The target is an H-type lectin domain-containing protein from Neisseria: MTLVERFKLFVDAVAAQFKAQEAEIIAIKTAANGGKKEYREVYVPRGSIKFHEGNSNNKWITIPFDVPFSERPMVNVVLDIQDPTIRISYVGNITTEGFDIGINYAPSLNGLWYQAWIVDK

The starting antibody Fv, with each chain numbered sequentially: VH: QVQLQQPGAEVVKPGASVRLSCKASGYDITFYYMNWVKQRPGQGLEWIGNIDPDDGKTNHNEKFKSKATLTADTSSSTAYMQLSSLTSDDSAVYYCARSTVFRTLLYYWGQGTTLTVSS VL: DVQMTQSPASLSVSVGETVTITCRASENLNNELAWYQQKQGKSPQLLVYAASNLVAGVPSRFSGSGSGTQYSLKINSLQSEDFGSYYCQHYGKKRATFGSGTKLEIK

Structure prediction before any mutation:
């Protein structure tokens, strides 16, 4: 084996070790979040909410992510409401950029909480 | 895919005005703020201000309030910044960048327009 | 308005070294602090938000830390592609303020 061949084997081994260490750091961070990658909890106050066009009683709300996800996330939403007549929320159109929520009645909506994350597969 | 497209260069004379454009694609601009950022050659970034294209409301860095006028045209998905009374101090790269309506985090940027103010 | 002091203004370092860039604010930022990288001739790129959250795809050799009025960006084992300028930014709902920047150059 020539000196050049030995050097190449060494460089390849070092590169593989750096790649493995990076993967291990990511795995530790994911485990610390209960298997959730890119996890976020966000409160969105009413004043920051924008509605899609729709009829007055069925509103679609677009919630953009501040920073896009690397892939389509899971989303969990809780409405912050004062009036119990707002009971139904639907989450749809989830992308790396944001998601939509459908609600049946908007006037007493104070805001919403959401959680979003990528499940480690 | 979100893209912000800006002209590469503009050359103008002192005392004139110029309108810089930022054409957005891949999303609905009425749900996001459009921000503008100045960078003089060899210098840092300065936030100029932003606009909500939905209602036309703007926020400015006080330094630029009289210099820069921000507008948007939702039908063409284009944001504009007009710079008035141009001097050599206005020669810079001008970026547009998108943020949400609740945090001025700038993930998506245009490529920038190089403005040269030259007699 | 928040005043942002970034240090050092420039730094000449070799590949493989560890670099720390500091950003100090005139008031508590409540971790509403971002870091951007700008390579020569390119647009800035967001690296870190909320003081310590790394944007997906940014190498793990980058890390953000700090709270209150003092924040840092650390680059472990500097690579040749890491040279350029770095900016901290305080972000709010409707406003932003950038630090003065740090130029990172090859020694």
């Amino acid at each position: 084996m020539t000196l050049v061949e030995r050097f190449k084997l060494f460089v390849d081994a070092v590169a593989a070790q750096f790649k493995a260490q990076e993967a291990e750091i990511i795995a530790i961070k994911t485990a610390a979040n209960g298997g959730k990658k890119e996890y976020r909890e966000v409160y969105v106050p009413r004043g920051s909410i924008k509605f899609h066009e729709g009829n007055s009683n069925n509103k679609w709300i677009t919630i953009p992510f501040d920073v896009p996800f690397s892939e389509r996330p899971m989303v969990n939403v809780v409405l912050d409401i004062q009036d119990p007549t707002i009971r139904i929320s639907y989450v749809g159109n989830i992308t790396t950029e944001g998601f939509d929520i459908g609600i049946n009645y908007a006037p007493s909506l104070n805001g919403l909480w959401y959680q979003a994350w990528i499940v480690d597969k | 895919q979100v893209q912000l497209q800006q002209p590469g260069a503009e050359v103008v004379k002192p005392g004139a005005s110029v309108r810089l454009s930022c054409k957005a694609s891949g999303y609905d601009i009425t749900f996001y703020y459009m921000n503008w950022v100045k960078q003089r050659p060899g210098q840092g970034l300065e936030w100029i201000g932003n606009i909500d294209p939905d209602d036309g409301k703007t926020n400015h860095n006080e330094k630029f309030k009289s210099k820069a006028t921000l507008t948007a045209d939702t039908s063409s998905s284009t944001a504009y910044m007009q710079l008035s009374s141009l001097t050599s101090d206005d020669s810079a790269v001008y970026y547009c960048a998108r943020s949400t309506v609740f945090r001025t985090l700038l993930y998506y940027w245009g490529q920038g327009t190089t403005l040269t103010v030259s007699s | 308005d928040v005043q942002m002091t970034q240090s050092p203004a420039s730094l000449s370092v070799s590949v493989g070294e560890t670099v720390t860039i500091t950003c100090r604010a005139s008031e508590n930022l409540n971790n509403e602090l971002a870091w951007y990288q700008q390579k020569q001739g390119k647009s800035p790129q967001l690296l870190v938000y909320a003081a310590s959250n790394l944007v997906a795809g940014v190498p793990s050799r980058f890390s953000g830390s700090g709270s209150g009025t003092q924040y840092s960006l650390k680059i472990n084992s500097l690579q040749s592609e890491d040279f350029g300028s770095y900016y901290c930014q305080h972000y709010g709902k409707k406003r932003a303020t950038f630090g003065s920047g740090t130029k990172l150059e090859i020694k």

Every structure and binding outcome here comes from prediction, and nothing has been measured.

Round 1. Heavy F102, in CDR-H3, packs against target V44, S48 and P64. What does F102N do?

Result: The substitution is predicted to boost binding, and this design becomes the parent, the best so far. N102 keeps touching V44 and S48 and forms hydrogen bonds with S48 and the Y43 backbone. A smaller side chain may fit this partly polar site more comfortably.

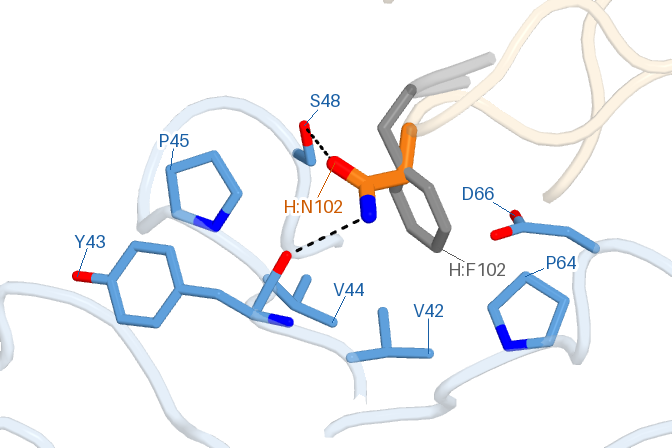
Heavy F102N near target Y43, V44, S48 and P64, with the old side chain gray, the new one orange and target residues blue. These views use one predicted model apiece and draw its polar contacts as dashes; the discussion ignores those that don't recur across predictions.

Round 2. Heavy Y107, also in CDR-H3, rests on target loop residues V67 and P68. How does Y107L fare?

Result: It is predicted to diminish binding sharply. Leucine reaches P68 but loses V67, and heavy Y108 stops packing on target E97. Hydrophobicity alone seems a poor replacement for a broad ring.

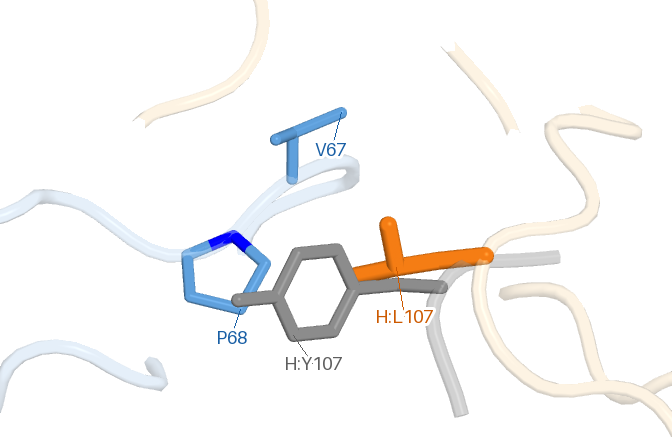
Heavy Y107L beside target V67 and P68.

Round 3. Heavy D52, in CDR-H2, forms a salt bridge with target K50. What follows from D52N?

Result: Predicted binding is essentially unchanged, so the parent stays. The neutral N52 has no lasting target contact, but heavy T30 gains a hydrogen bond to K50 and heavy D54 packs against it, which may compensate.

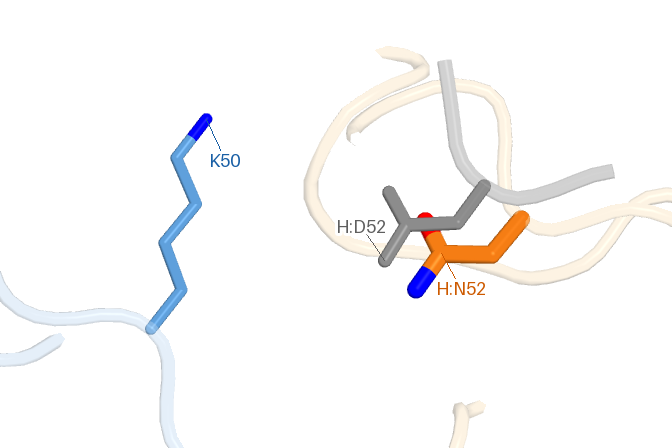
Heavy D52N beside target K50.

Round 4. In CDR-H3, heavy T100 touches target P64 and hydrogen-bonds to D66, while heavy Y107 covers target V67 and P68. What happens with T100I and Y107Q together?

Result: The pair is predicted to diminish binding greatly, and the antibody cannot be placed reliably. Losing the hydroxyl, the ring or both could be responsible.

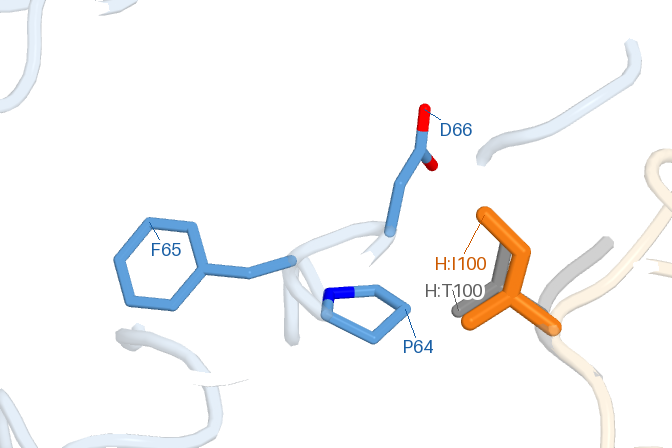
Heavy T100I near target P64, F65 and D66.

Round 5. Heavy R98, at the base of CDR-H3, forms a salt bridge with target E97, and light N53, in CDR-L2, grazes target Y39. What do heavy R98H and light N53T do together?

Result: They are predicted to diminish binding severely. Neither new residue holds a target contact. Histidine is shorter than arginine and mostly uncharged, so the lost salt bridge is a plausible cause, though neither substitution is tested alone.

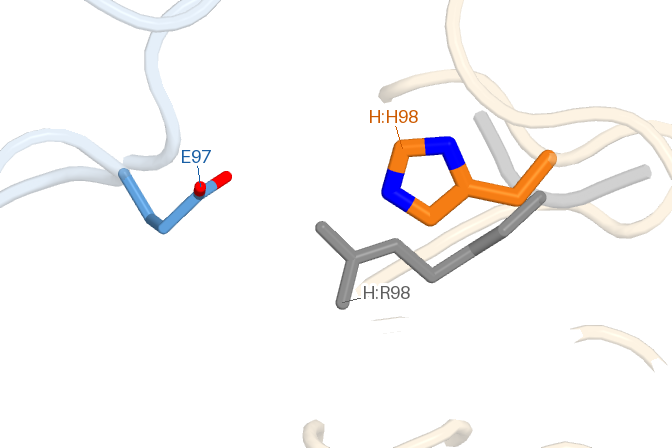
Heavy R98H beside target E97.

Round 6. The parent still has heavy Y107 against target V67 and P68. What is the effect of Y107N?

Result: This is predicted to diminish binding. Asparagine gives up the packing and hydrogen-bonds to the target D66 backbone, apparently recovering only part of what the ring provides.

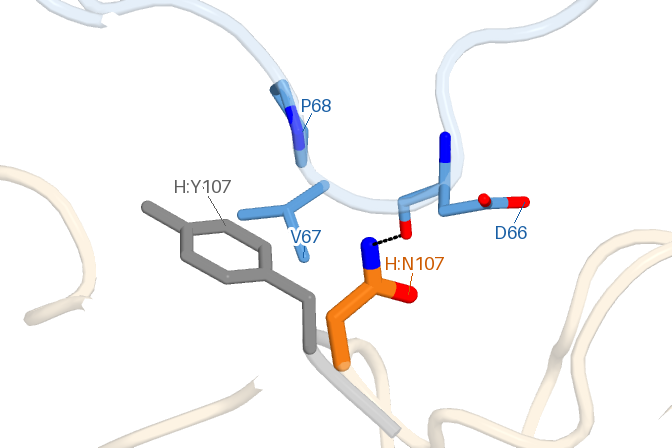
Heavy Y107N near target D66, V67 and P68.

Round 7. Heavy N102 touches target V44 and S48, with hydrogen bonds to S48 and the Y43 backbone. How does N102L compare?

Result: Predicted binding holds about level, and N102 is retained. Leucine keeps the packing without either hydrogen bond. Since the two residues are similar in size, the gain in round 1 may owe more to shedding the phenyl ring than to adding polarity.

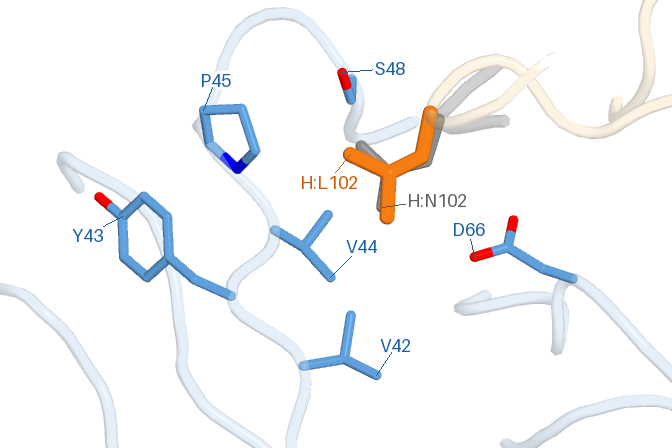
Heavy N102L near target Y43, V44 and S48.

Round 8. What happens when Y107A trims heavy Y107, which packs on target V67 and P68, to a methyl group?

Result: Alanine is predicted to diminish binding drastically, and no dependable binding pose emerges. With every replacement falling short, the tyrosine looks like an anchor.

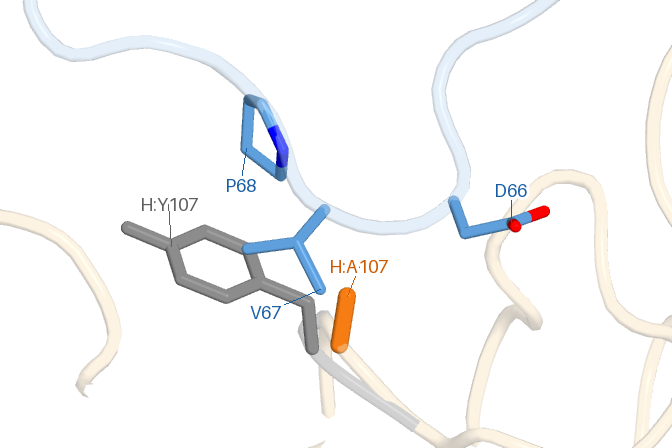
Heavy Y107A overlaid on the parent's pose, near target D66, V67 and P68.

Round 9. Heavy L105, in CDR-H3, only brushes target D66 and V67. What does L105P do?

Result: It is predicted to diminish binding steeply. Proline packs on V67, so the contacts do not explain the loss. Its constrained backbone may disturb the loop.

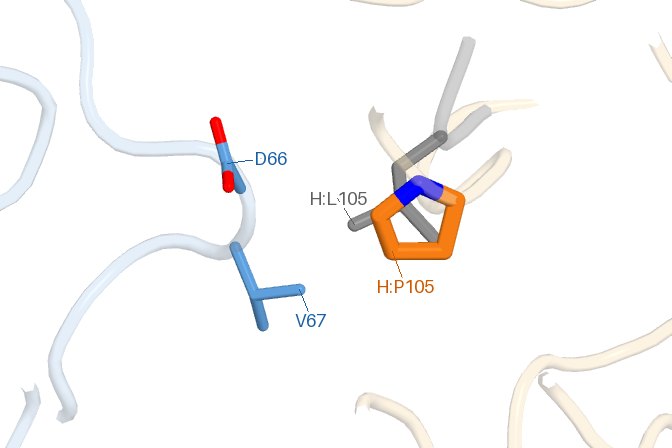
Heavy L105P beside target D66 and V67.

Round 10. What if heavy L105, at the edge of target D66 and V67, undergoes L105I?

Result: Isoleucine is predicted to boost binding, giving a new parent. I105 and heavy T100 both pack on target D66, while heavy R103 and light K94 gain hydrogen bonds to the backbones of target Y43 and G47, respectively. Branching nearer the backbone may seat the loop better.

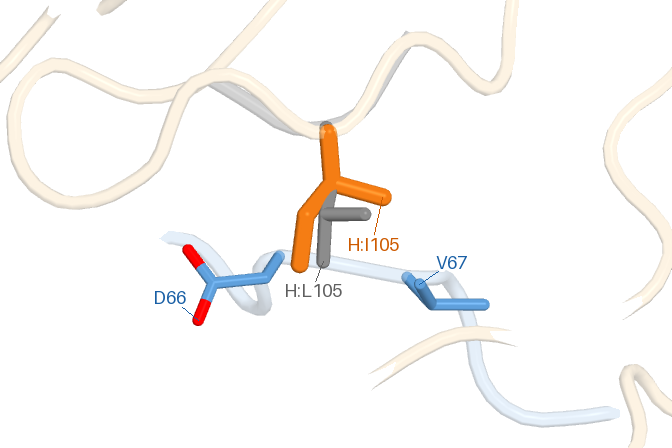
Heavy L105I beside target D66 and V67, with the earlier binder overlaid on the variant's pose.

Round 11. Heavy Y32, in CDR-H1, lies against target P64, and heavy V101, in CDR-H3, touches target S48. How do Y32F and V101K fare together?

Result: They are predicted to boost binding, and both enter the parent. F32 keeps the P64 contact without a hydroxyl. K101 still packs on S48 and adds a backbone hydrogen bond to it. Heavy R103 gains packing on target V42 but loses its bond to Y43, and the heavy D52 salt bridge and heavy N102 bond to S48 disappear. With such mixed changes, neither substitution can take the credit.

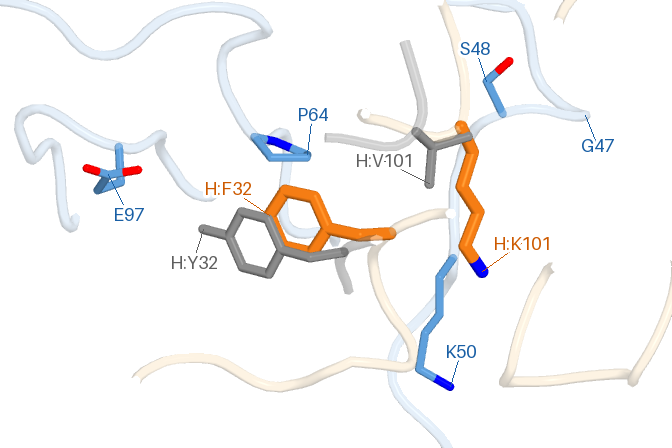
Heavy V101K and Y32F near target G47, S48, K50 and P64.

Round 12. Heavy I105 packs on target D66, while light R95, in CDR-L3, has no persistent target contact. What follows from heavy I105P with light R95P?

Result: The combination is predicted to diminish binding. Heavy P105 only skims D66 and V67, light P95 stays clear of the target, and heavy T100, N102 and R103 each lose some packing. This fits round 9, although the light substitution may contribute.

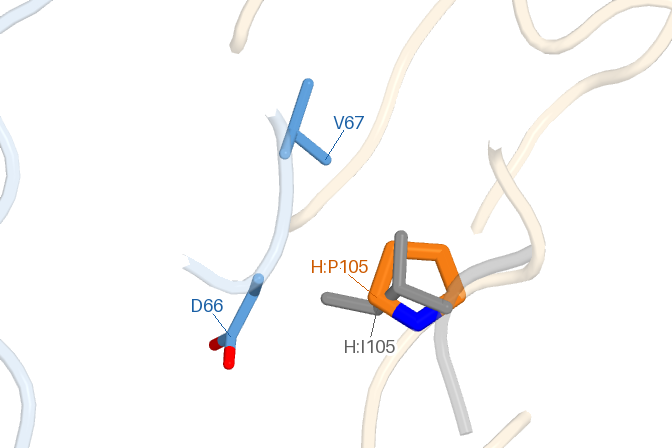
Heavy I105P beside target D66 and V67.

Round 13. Heavy T100 packs on target P64 and D66 and hydrogen-bonds to D66. What does T100I do alone?

Result: By itself, it is predicted to diminish binding greatly. Isoleucine preserves the packing but cannot make the hydrogen bond, and heavy K101 and N102 lose their bonds to target S48 and Y43. A small hydroxyl-bearing side chain probably both satisfies the aspartate and positions the loop.

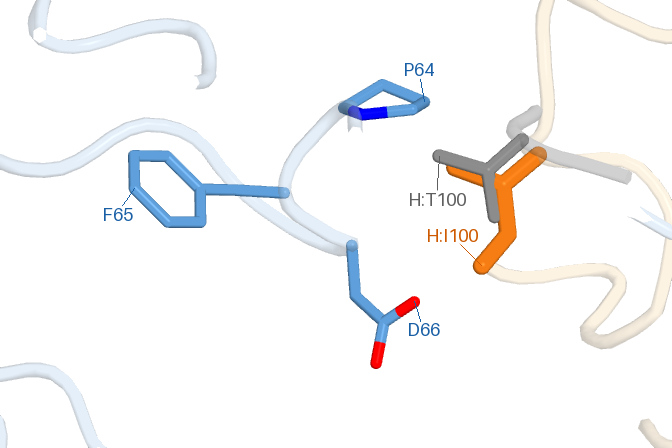
Heavy T100I near target P64, F65 and D66.

Round 14. Light V55, in CDR-L2, packs against target V67. What is the effect of V55L?

Result: Predicted binding scarcely moves, and the parent stands. Leucine makes the same contact, suggesting that either hydrophobic side chain serves.

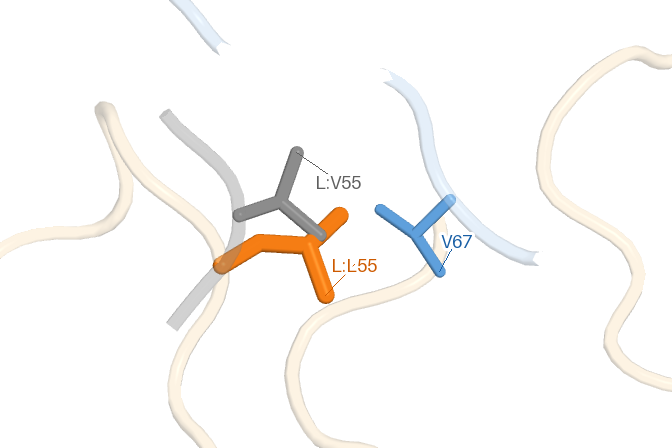
Light V55L beside target V67.

The best design comes from round 11. It carries heavy Y32F, V101K, F102N and L105I, and is predicted to boost binding greatly over the start: VH: QVQLQQPGAEVVKPGASVRLSCKASGYDITFFYMNWVKQRPGQGLEWIGNIDPDDGKTNHNEKFKSKATLTADTSSSTAYMQLSSLTSDDSAVYYCARSTKNRTILYYWGQGTTLTVSS VL: DVQMTQSPASLSVSVGETVTITCRASENLNNELAWYQQKQGKSPQLLVYAASNLVAGVPSRFSGSGSGTQYSLKINSLQSEDFGSYYCQHYGKKRATFGSGTKLEIK

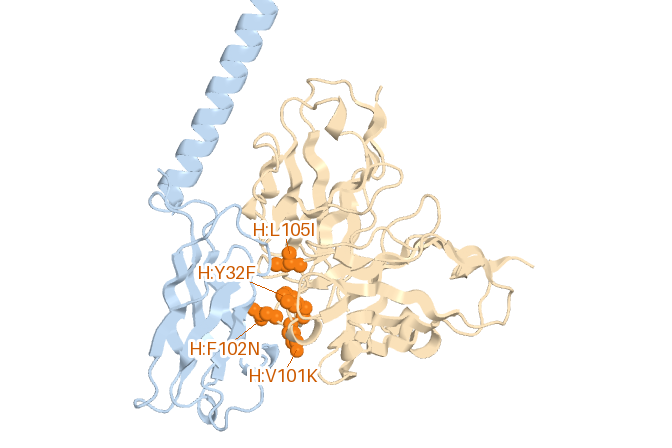
The final complex, with the target pale blue, the binder pale orange and the substituted side chains as orange spheres.

The predictions favor a binder whose CDR-H3 grips target P64 through P68. Heavy Y107 supplies a ring for V67 and P68, heavy T100 a hydroxyl for D66, and heavy R103 a salt bridge to that same aspartate. Isoleucine suits heavy 105, and the arginine at heavy 98, paired with target E97, appears worth keeping.

Near target Y43, V44 and S48, the predictions prefer a medium-sized side chain at heavy 102, polar or not. Heavy F32 against target P64 and heavy K101 against S48 are supported only as a pair. Heavy 52 tolerates losing its charge, with heavy D54 pairing with target K50 in the final model, and light 55 accepts valine or leucine. The changes to avoid are trading heavy Y107 for a smaller, nonaromatic residue, isoleucine at heavy 100, proline at heavy 105 and a return to phenylalanine at heavy 102.